The target is a sulfurtransferase TusA family protein from an unclassified Bartonella.

Target sequence, possibly a single domain of the protein: MAGFLKPIIYDLRGLKCPMPILKTARRLKNLASGDRLTILSDDPLAEQDFKDLCCKYHLKFDYHHRTGHIAFTIIVT

Starting nanobody, numbered sequentially along the chain: QVQLQESGGGLVQAGESLRLSCAASGGTFSIFMMGWFRQAPGKEREFVASINWSSGRTYAMDFVKGRFTISRDNSKNTLYLQMNSLKPEDTAVYYCAALVFRPSNLRLDEFDYWGQGTQVTVSS

Modelled complex:
């Protein structure tokens, strides 16, 4: 139970598409079901790739826009 | 498993155009992204362009922007690369690649499936 309260932060700011989605997909393979991964990205094109990945593979997600970047959280199923 | 077969390479003169094709078969419903890479003799393989398979969104490296256009035909499960205004420095073996994400531990840090490559030679 407590392990699901510690989101992992993956800072991918400075990377241009498609690198944010490629690195995110790789990182997800190393996570356990129920883990949360929060990606930081400042390429405005990356948000839709994150959404597309999650929708295609039925992953739960949430996101928040910050000044100059997005924080996109994926819940590993 | 996904199988990829490139075609359309050849010898052309600088300034000419060439269209590469990559036919995908086997398990293609799971493809998230497809792309083109190239490898010139003595150099490391480099990313050229990719397309999100469901949305059609494309990405291309700056060195090919305005000259190369990536596209797809979903009904044929075929990826294309239209290469215009070819230069001798575009000479390379071109590889088609597919990224498949599955919750069940496929590795995705580089594209998961690769074709055998097709040679493009641009003479000056």
């Amino acid at each position: 139970m407590a392990g699901f309260l510690k989101p992992i932060i993956y800072d991918l700011r400075g990377l241009k598409c498609p690198m944010p989605i490629l690195k995110t997909a790789r990182r997800l393979k190393n996570l356990a079901s129920g883990d949360r991964l929060t990606i930081l990205s400042d390429d405005p094109l990356a948000e839709q790739d994150f959404k597309d990945l999650c929708c295609k593979y039925h992953l739960k997600f949430d996101y928040h826009h910050r000044t100059g970047h997005i924080a996109f959280t994926i819940i590993v199923t | 498993q996904v199988q990829l077969q490139e075609s359309g390479g050849g010898l052309v003169q600088a300034g000419e155009s060439l269209r590469l094709s990559c036919a995908a078969s086997g398990g293609t419903f799971s493809i998230f992204m497809m792309g083109w890479f190239r490898q010139a003799p003595g150099k490391e393989r480099e990313f050229v362009a990719s397309i999100n398979w469901s949305s059609g969104r494309t990405y291309a490296m700056d060195f090919v922007k305005g000259r190369f256009t990536i596209s797809r035909d979903n009904s044929k499960n075929t990826l294309y690369l239209q290469m215009n205004s070819l230069k001798p420095e575009d000479t390379a073996v071109y590889y088609c690649a597919a990224l498949v994400f599955r919750p069940s531990n496929l590795r995705l840090d580089e594209f998961d499936y690769w074709g055998q490559g097709t040679q493009v030679t641009v003479s000056s």

All structures here are models, and every effect on binding is a computed estimate that has not been tested by experiment.

The first candidate carries E110Q in the nanobody's CDR3, a mutation predicted to be neutral. E110 has no consistent partner on the target, whereas the uncharged Q110 rests against target A25 and hydrogen bonds to the backbone of target R26. Elsewhere, binder S30 loses its backbone hydrogen bond to target Y57, and binder F32 and F111 come away from target I21 and L22, respectively. These losses may cancel the gain, and the starting design remains the current lead.

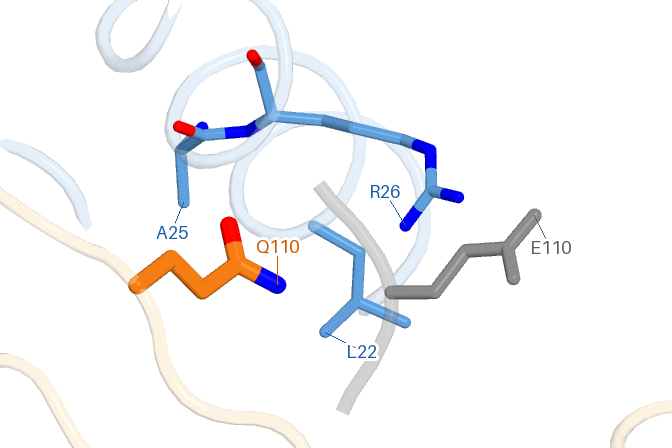
E110Q beside target L22, A25 and R26, with the old side chain in gray (overlaid on the new pose), the new one in orange and target residues in blue. Throughout, dashed lines are the polar contacts of just the one model drawn; only those that persist from model to model count as bonds in the text.

D112E, also in CDR3, is disfavored by the calculation. D112 makes no lasting contact with the target, and with glutamate in its place the complex cannot be modeled with confidence. The contacts do not explain why a slightly longer acid should matter here, and the mutation is dropped.

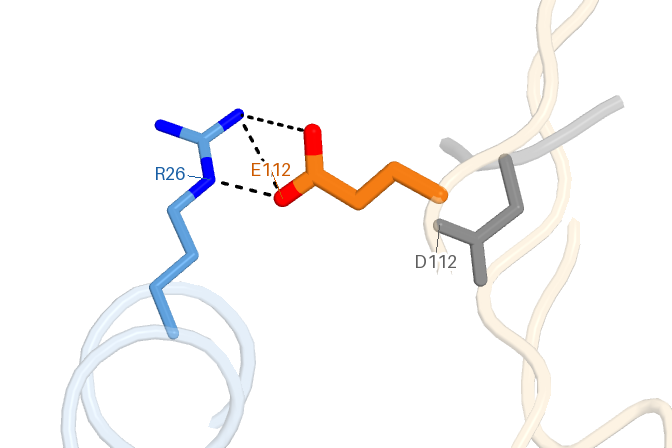
D112E near target R26.

In CDR2, Y59H leaves predicted binding about where it was. Binder Y59 lies against target C17, P18, L45 and D49 and hydrogen bonds to D49. Histidine keeps that bond and the contacts with C17 and L45, though it no longer reaches P18. Binder M33 also leaves target P18, and binder N52 loses its hydrogen bond to target D49. A smaller aromatic ring that can donate a hydrogen bond appears to be an adequate substitute, but with no gain the current lead keeps its tyrosine.

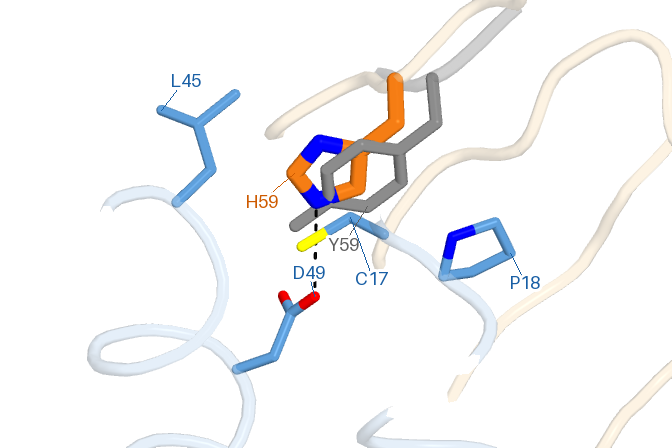
Y59H with target C17, P18, L45 and D49.

The CDR3 mutation R107I is predicted to be neutral. The arginine only grazes target R26, and the isoleucine only grazes target K29. Trading a positive charge for a hydrophobic group probably matters little because neither side chain is much engaged, and R107 stays.

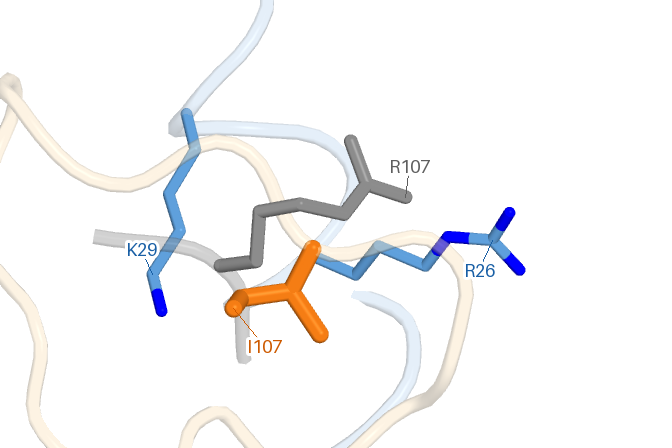
R107I near target R26 and K29.

Y59D is predicted to be deleterious. The tyrosine's contacts with target C17, P18, L45 and D49 give way to a model too uncertain to interpret. Chemistry offers a likely reason: aspartate has no ring to cover the nonpolar residues, and it would bring a negative charge toward target D49 in place of a hydrogen bond donor. The current lead is unchanged.

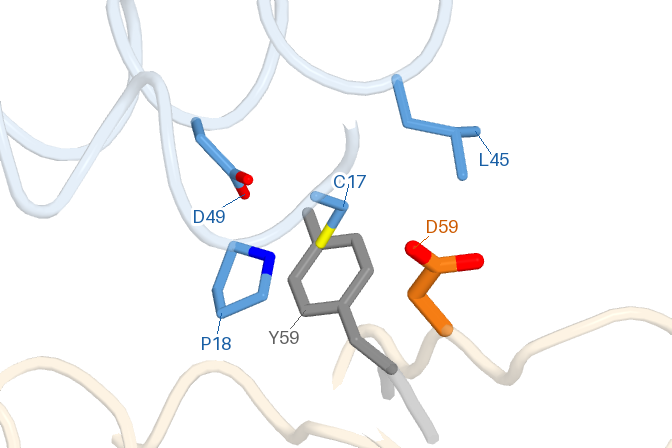
Y59D with target C17, P18, L45 and D49.

The next candidate combines S55R in CDR2 with F101L and D112E in CDR3, and the calculation neither favors nor disfavors it. Where S55 only brushes target D52, R55 forms a salt bridge with it and leans on target Q48. The previously unpaired position 112 gains a salt bridge to target R26. However, binder F101 lies against target L28, L53, Y57 and L59, with a backbone hydrogen bond to Y57, and L101 retains only the nonpolar contact with Y57.

Binder F29 also loses its backbone hydrogen bond to target K56, binder N52 its hydrogen bond to target D52, and binder F111 its contact with target L22. The new charge pairs may be offsetting these losses, and the combination is not adopted.

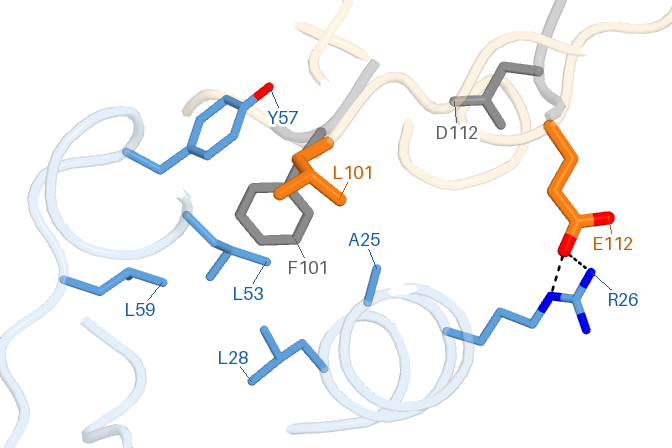
F101L and D112E with target A25, R26, L28, L53, Y57 and L59.

L108A in CDR3 makes no appreciable predicted difference. The leucine sits at the fringe of target A25, R26 and K29, and the alanine stays in faint contact with R26 alone. In this pose the larger side chain seems to bury little surface, so little is lost by trimming it. L108 is retained.

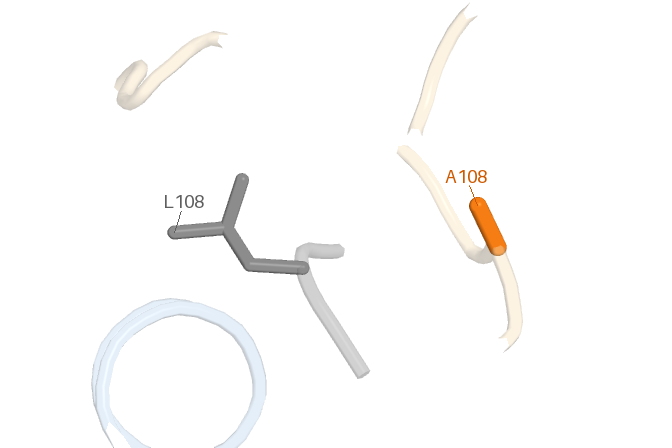
L108A, with the old binder overlaid on the new pose and no target residue close enough to be drawn.

V100S, another CDR3 mutation, is predicted to be beneficial. V100 is only marginally in contact with target Y57, while S100 makes a backbone hydrogen bond to target K29, and the neighboring binder L99 settles against target A25. Because the new bond involves the backbone, a plausible reading is that a small, unbranched residue lets the loop sit more comfortably on the target helix. This candidate becomes the current lead.

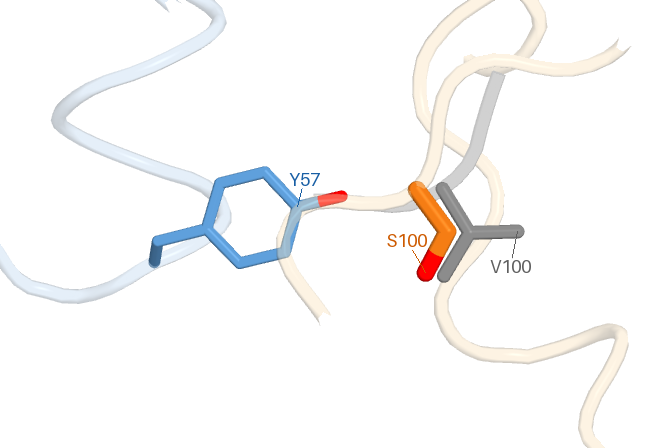
V100S near target Y57.

On that background, S55R, L99F and F101L together are strongly favored by the calculation. R55 again turns a glancing contact with target D52 into a salt bridge. Position 99 shifts its contact from target A25 to L22, giving the new aromatic ring a hydrophobic partner. F101 in the current lead touches target A25, L28, K29, Y57 and L59. The smaller L101 gives up L28 and L59, picks up L53 and keeps the rest, including the backbone hydrogen bond to Y57. Meanwhile, binder F32 moves off target D52 and onto A25.

The gain may reflect both better charge pairing and a closer nonpolar fit, but no single mutation can be credited. S55R and F101L also appeared in the earlier neutral combination, which had D112E and lacked both L99F and V100S. All three new mutations are carried into the current lead.

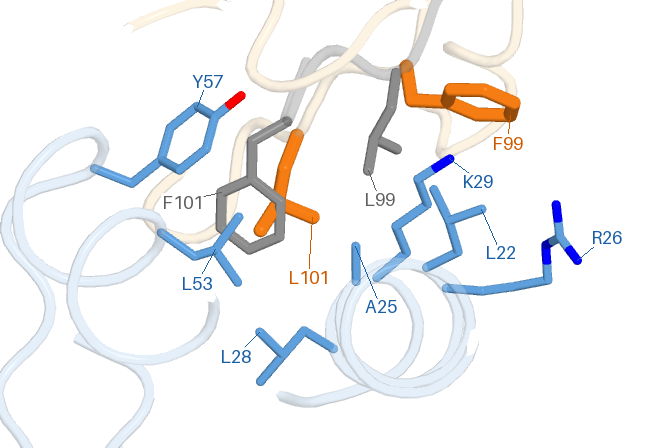
F101L and L99F with target L22, A25, R26, L28, K29, L53 and Y57.

S100F is predicted to be strongly deleterious. S100 now only skims target K29 and Y57, and the phenylalanine does no more than skim Y57. The larger changes are in CDR1, where binder F29 and S30 lose their backbone hydrogen bonds to target K56 and Y57, and binder F32 slips from target A25 back to D52. A bulky side chain at position 100 probably disturbs the way the loops sit together, which agrees with serine being favored over valine. The serine stays.

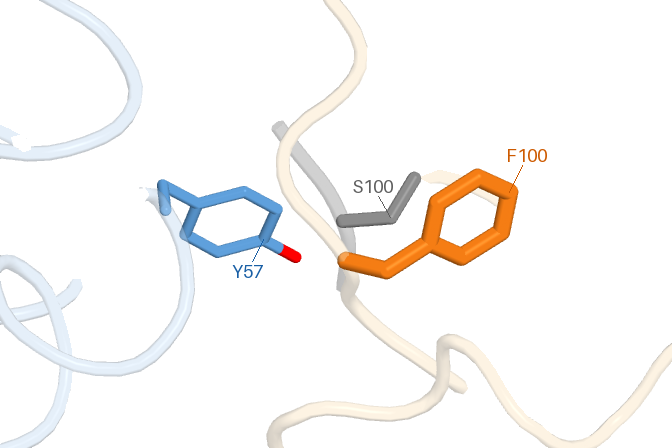
S100F near target Y57.

The calculation heavily disfavors F32G in CDR1. In the current lead, binder F32 nestles among target I21, L22, A25, L53, K56 and Y57, and with glycine no reliable binding mode emerges. Removing the ring would leave this largely hydrophobic patch unfilled, and glycine may also loosen the loop. F32 is kept, and it looks like a central anchor.

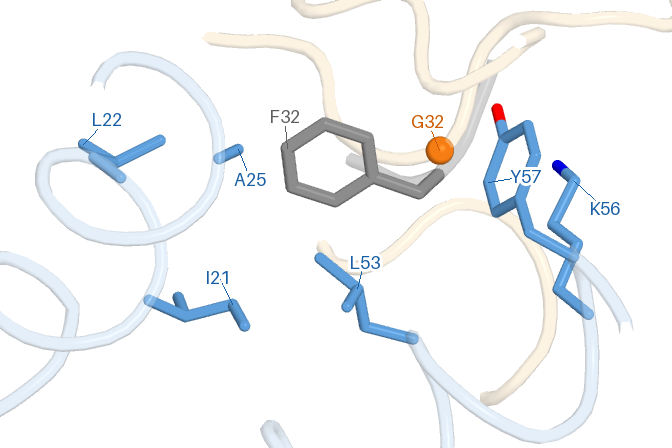
F32G with target I21, L22, A25, L53, K56 and Y57.

Applied to the current lead, D112E is predicted to be beneficial. D112 by now forms salt bridges with target R26 and K29, and E112 keeps only the one to R26. The gains lie elsewhere in CDR3: binder L106 makes a backbone-to-backbone hydrogen bond with target S33, and binder L108 comes to rest on target L28. The longer acid may hold R26 while leaving the loop room to reach these residues. Since the same mutation was disfavored in the starting design, its value appears to depend on the surrounding sequence. E112 joins the current lead.

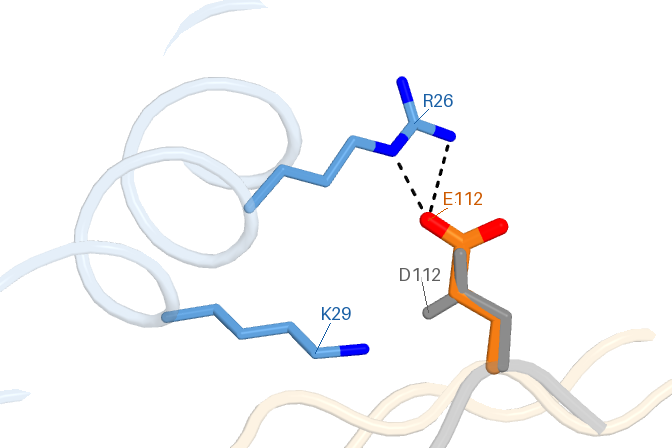
D112E with target R26 and K29.

Y59N brings a large predicted penalty. Asparagine touches target C17 and hydrogen bonds to its backbone, but it abandons the tyrosine's contacts with target P18, L45 and D49. Binder R57 moves in against target L45 and forms a salt bridge with target D49, and binder F32 gains contact with target I21, apparently without making up the difference. Taken with the tolerated histidine and the disfavored aspartate, this suggests that position 59 needs a ring that can also hydrogen bond to target D49. Y59 remains.

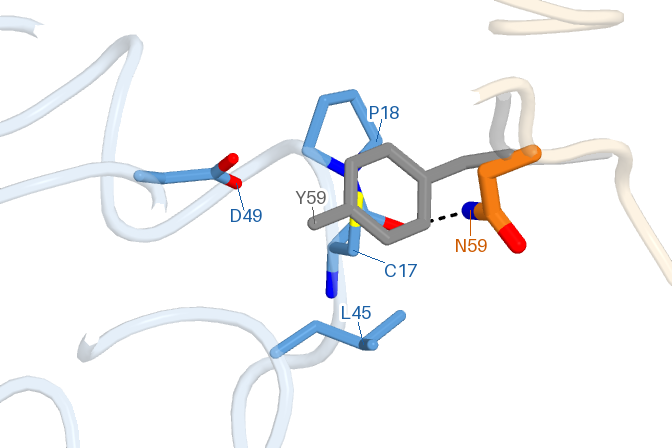
Y59N with target C17, P18, L45 and D49.

For N105H in CDR3, the predicted effect is neutral. N105 makes only fleeting contact with target S33, and histidine finds no stable partner. This side chain seems to lie outside the working interface, and the current lead stands.

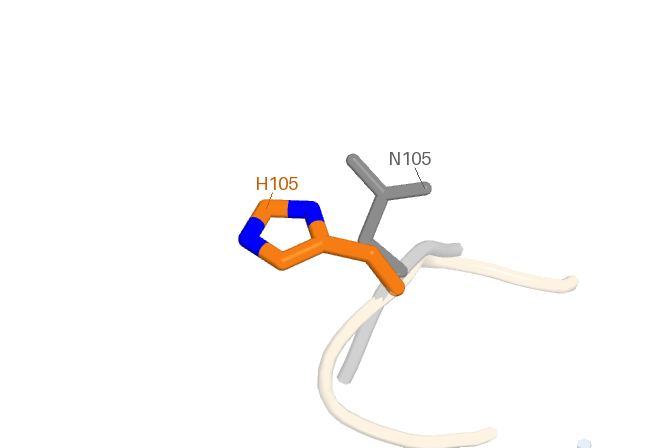
N105H, with no target residue close enough to be drawn.

E110Q, now made in the current lead, is favored by the calculation. Glutamate and glutamine both lie against target A25, R26 and K29, so the local contacts do not explain the gain. Farther away, binder R57 gains contact with target Q48 and a salt bridge to target D49, as binder N52 loses its hydrogen bond to that acid. Binder F32 trades target L22 for K56, and binder M33 leaves target I21. A small shift of the whole pose may be responsible, which could also be why the mutation was neutral in the starting design. This candidate takes over as the current lead.

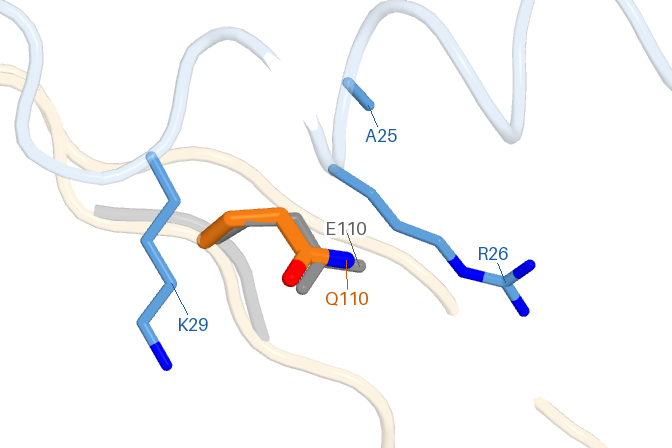
E110Q with target A25, R26 and K29.

L101Y is predicted to be markedly deleterious. Both residues contact target Y57 and hydrogen bond to it through the backbone, but where leucine lies against target A25 and L53, tyrosine reaches toward target L28 and L59, much as phenylalanine did. Binder F32 gains contacts with target I21 and L22, and binder M33 with I21. At the same time, binder R57 loses target Q48 and its salt bridges to target D49 and D52. The larger, more polar ring may tilt the nanobody enough to pull CDR2 away from those acids, and L101 is retained.

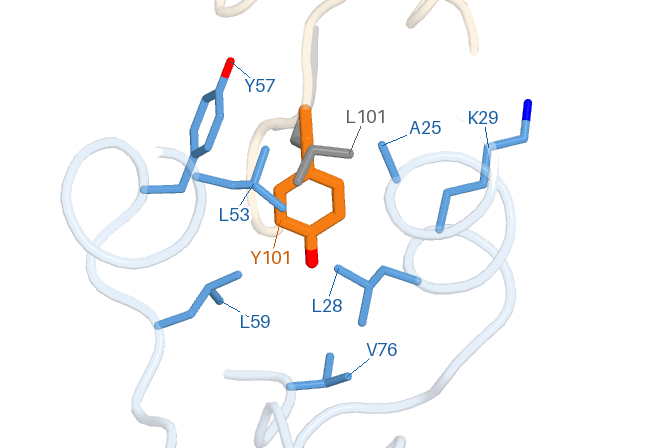
L101Y with target A25, L28, K29, L53, Y57, L59 and V76.

The best design overall therefore carries S55R, L99F, S100 from V100S, F101L, E110Q and D112E. The calculation favors it strongly over the starting nanobody, and its interface is modeled with confidence.

Final sequence: QVQLQESGGGLVQAGESLRLSCAASGGTFSIFMMGWFRQAPGKEREFVASINWSRGRTYAMDFVKGRFTISRDNSKNTLYLQMNSLKPEDTAVYYCAAFSLRPSNLRLDQFEYWGQGTQVTVSS

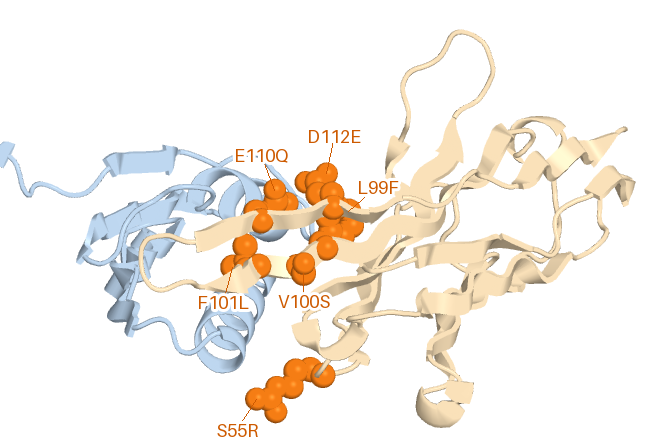
The final complex, with the target in pale blue, the binder in pale orange and the side chains that differ from the start as orange spheres.

For this target, the predictions favor a binder that covers the nonpolar helical surface around target L22, A25, L53 and Y57. An aromatic ring at binder position 32 appears essential there, joined in the best design by F99 and a compact, aliphatic L101, with a small residue at position 100. Binder Y59 covers a neighboring patch formed by target C17, P18 and L45 and hydrogen bonds to target D49, while binder M33 and F47 also contact target P18.

Around this core, the models favor complementary charges: binder R55 and R57 toward the acidic target D49 and D52, and binder E112 toward target R26, with an uncharged Q110 nearby. Backbone hydrogen bonds secure the edges, from binder F29 and S30 to target K56 and Y57, and from binder L106 and L108 to the target loop at N30, L31 and S33. Binder L108, which could be trimmed without penalty early on, ends up against target L28, L59 and V76, so that tolerance may no longer hold.

The predictions argue against glycine at binder position 32, aspartate or asparagine at 59, a bulky ring at 100 and tyrosine at 101. They also favor reassessing mutations as the interface develops, since D112E and E110Q are each predicted to help only after other changes are in place.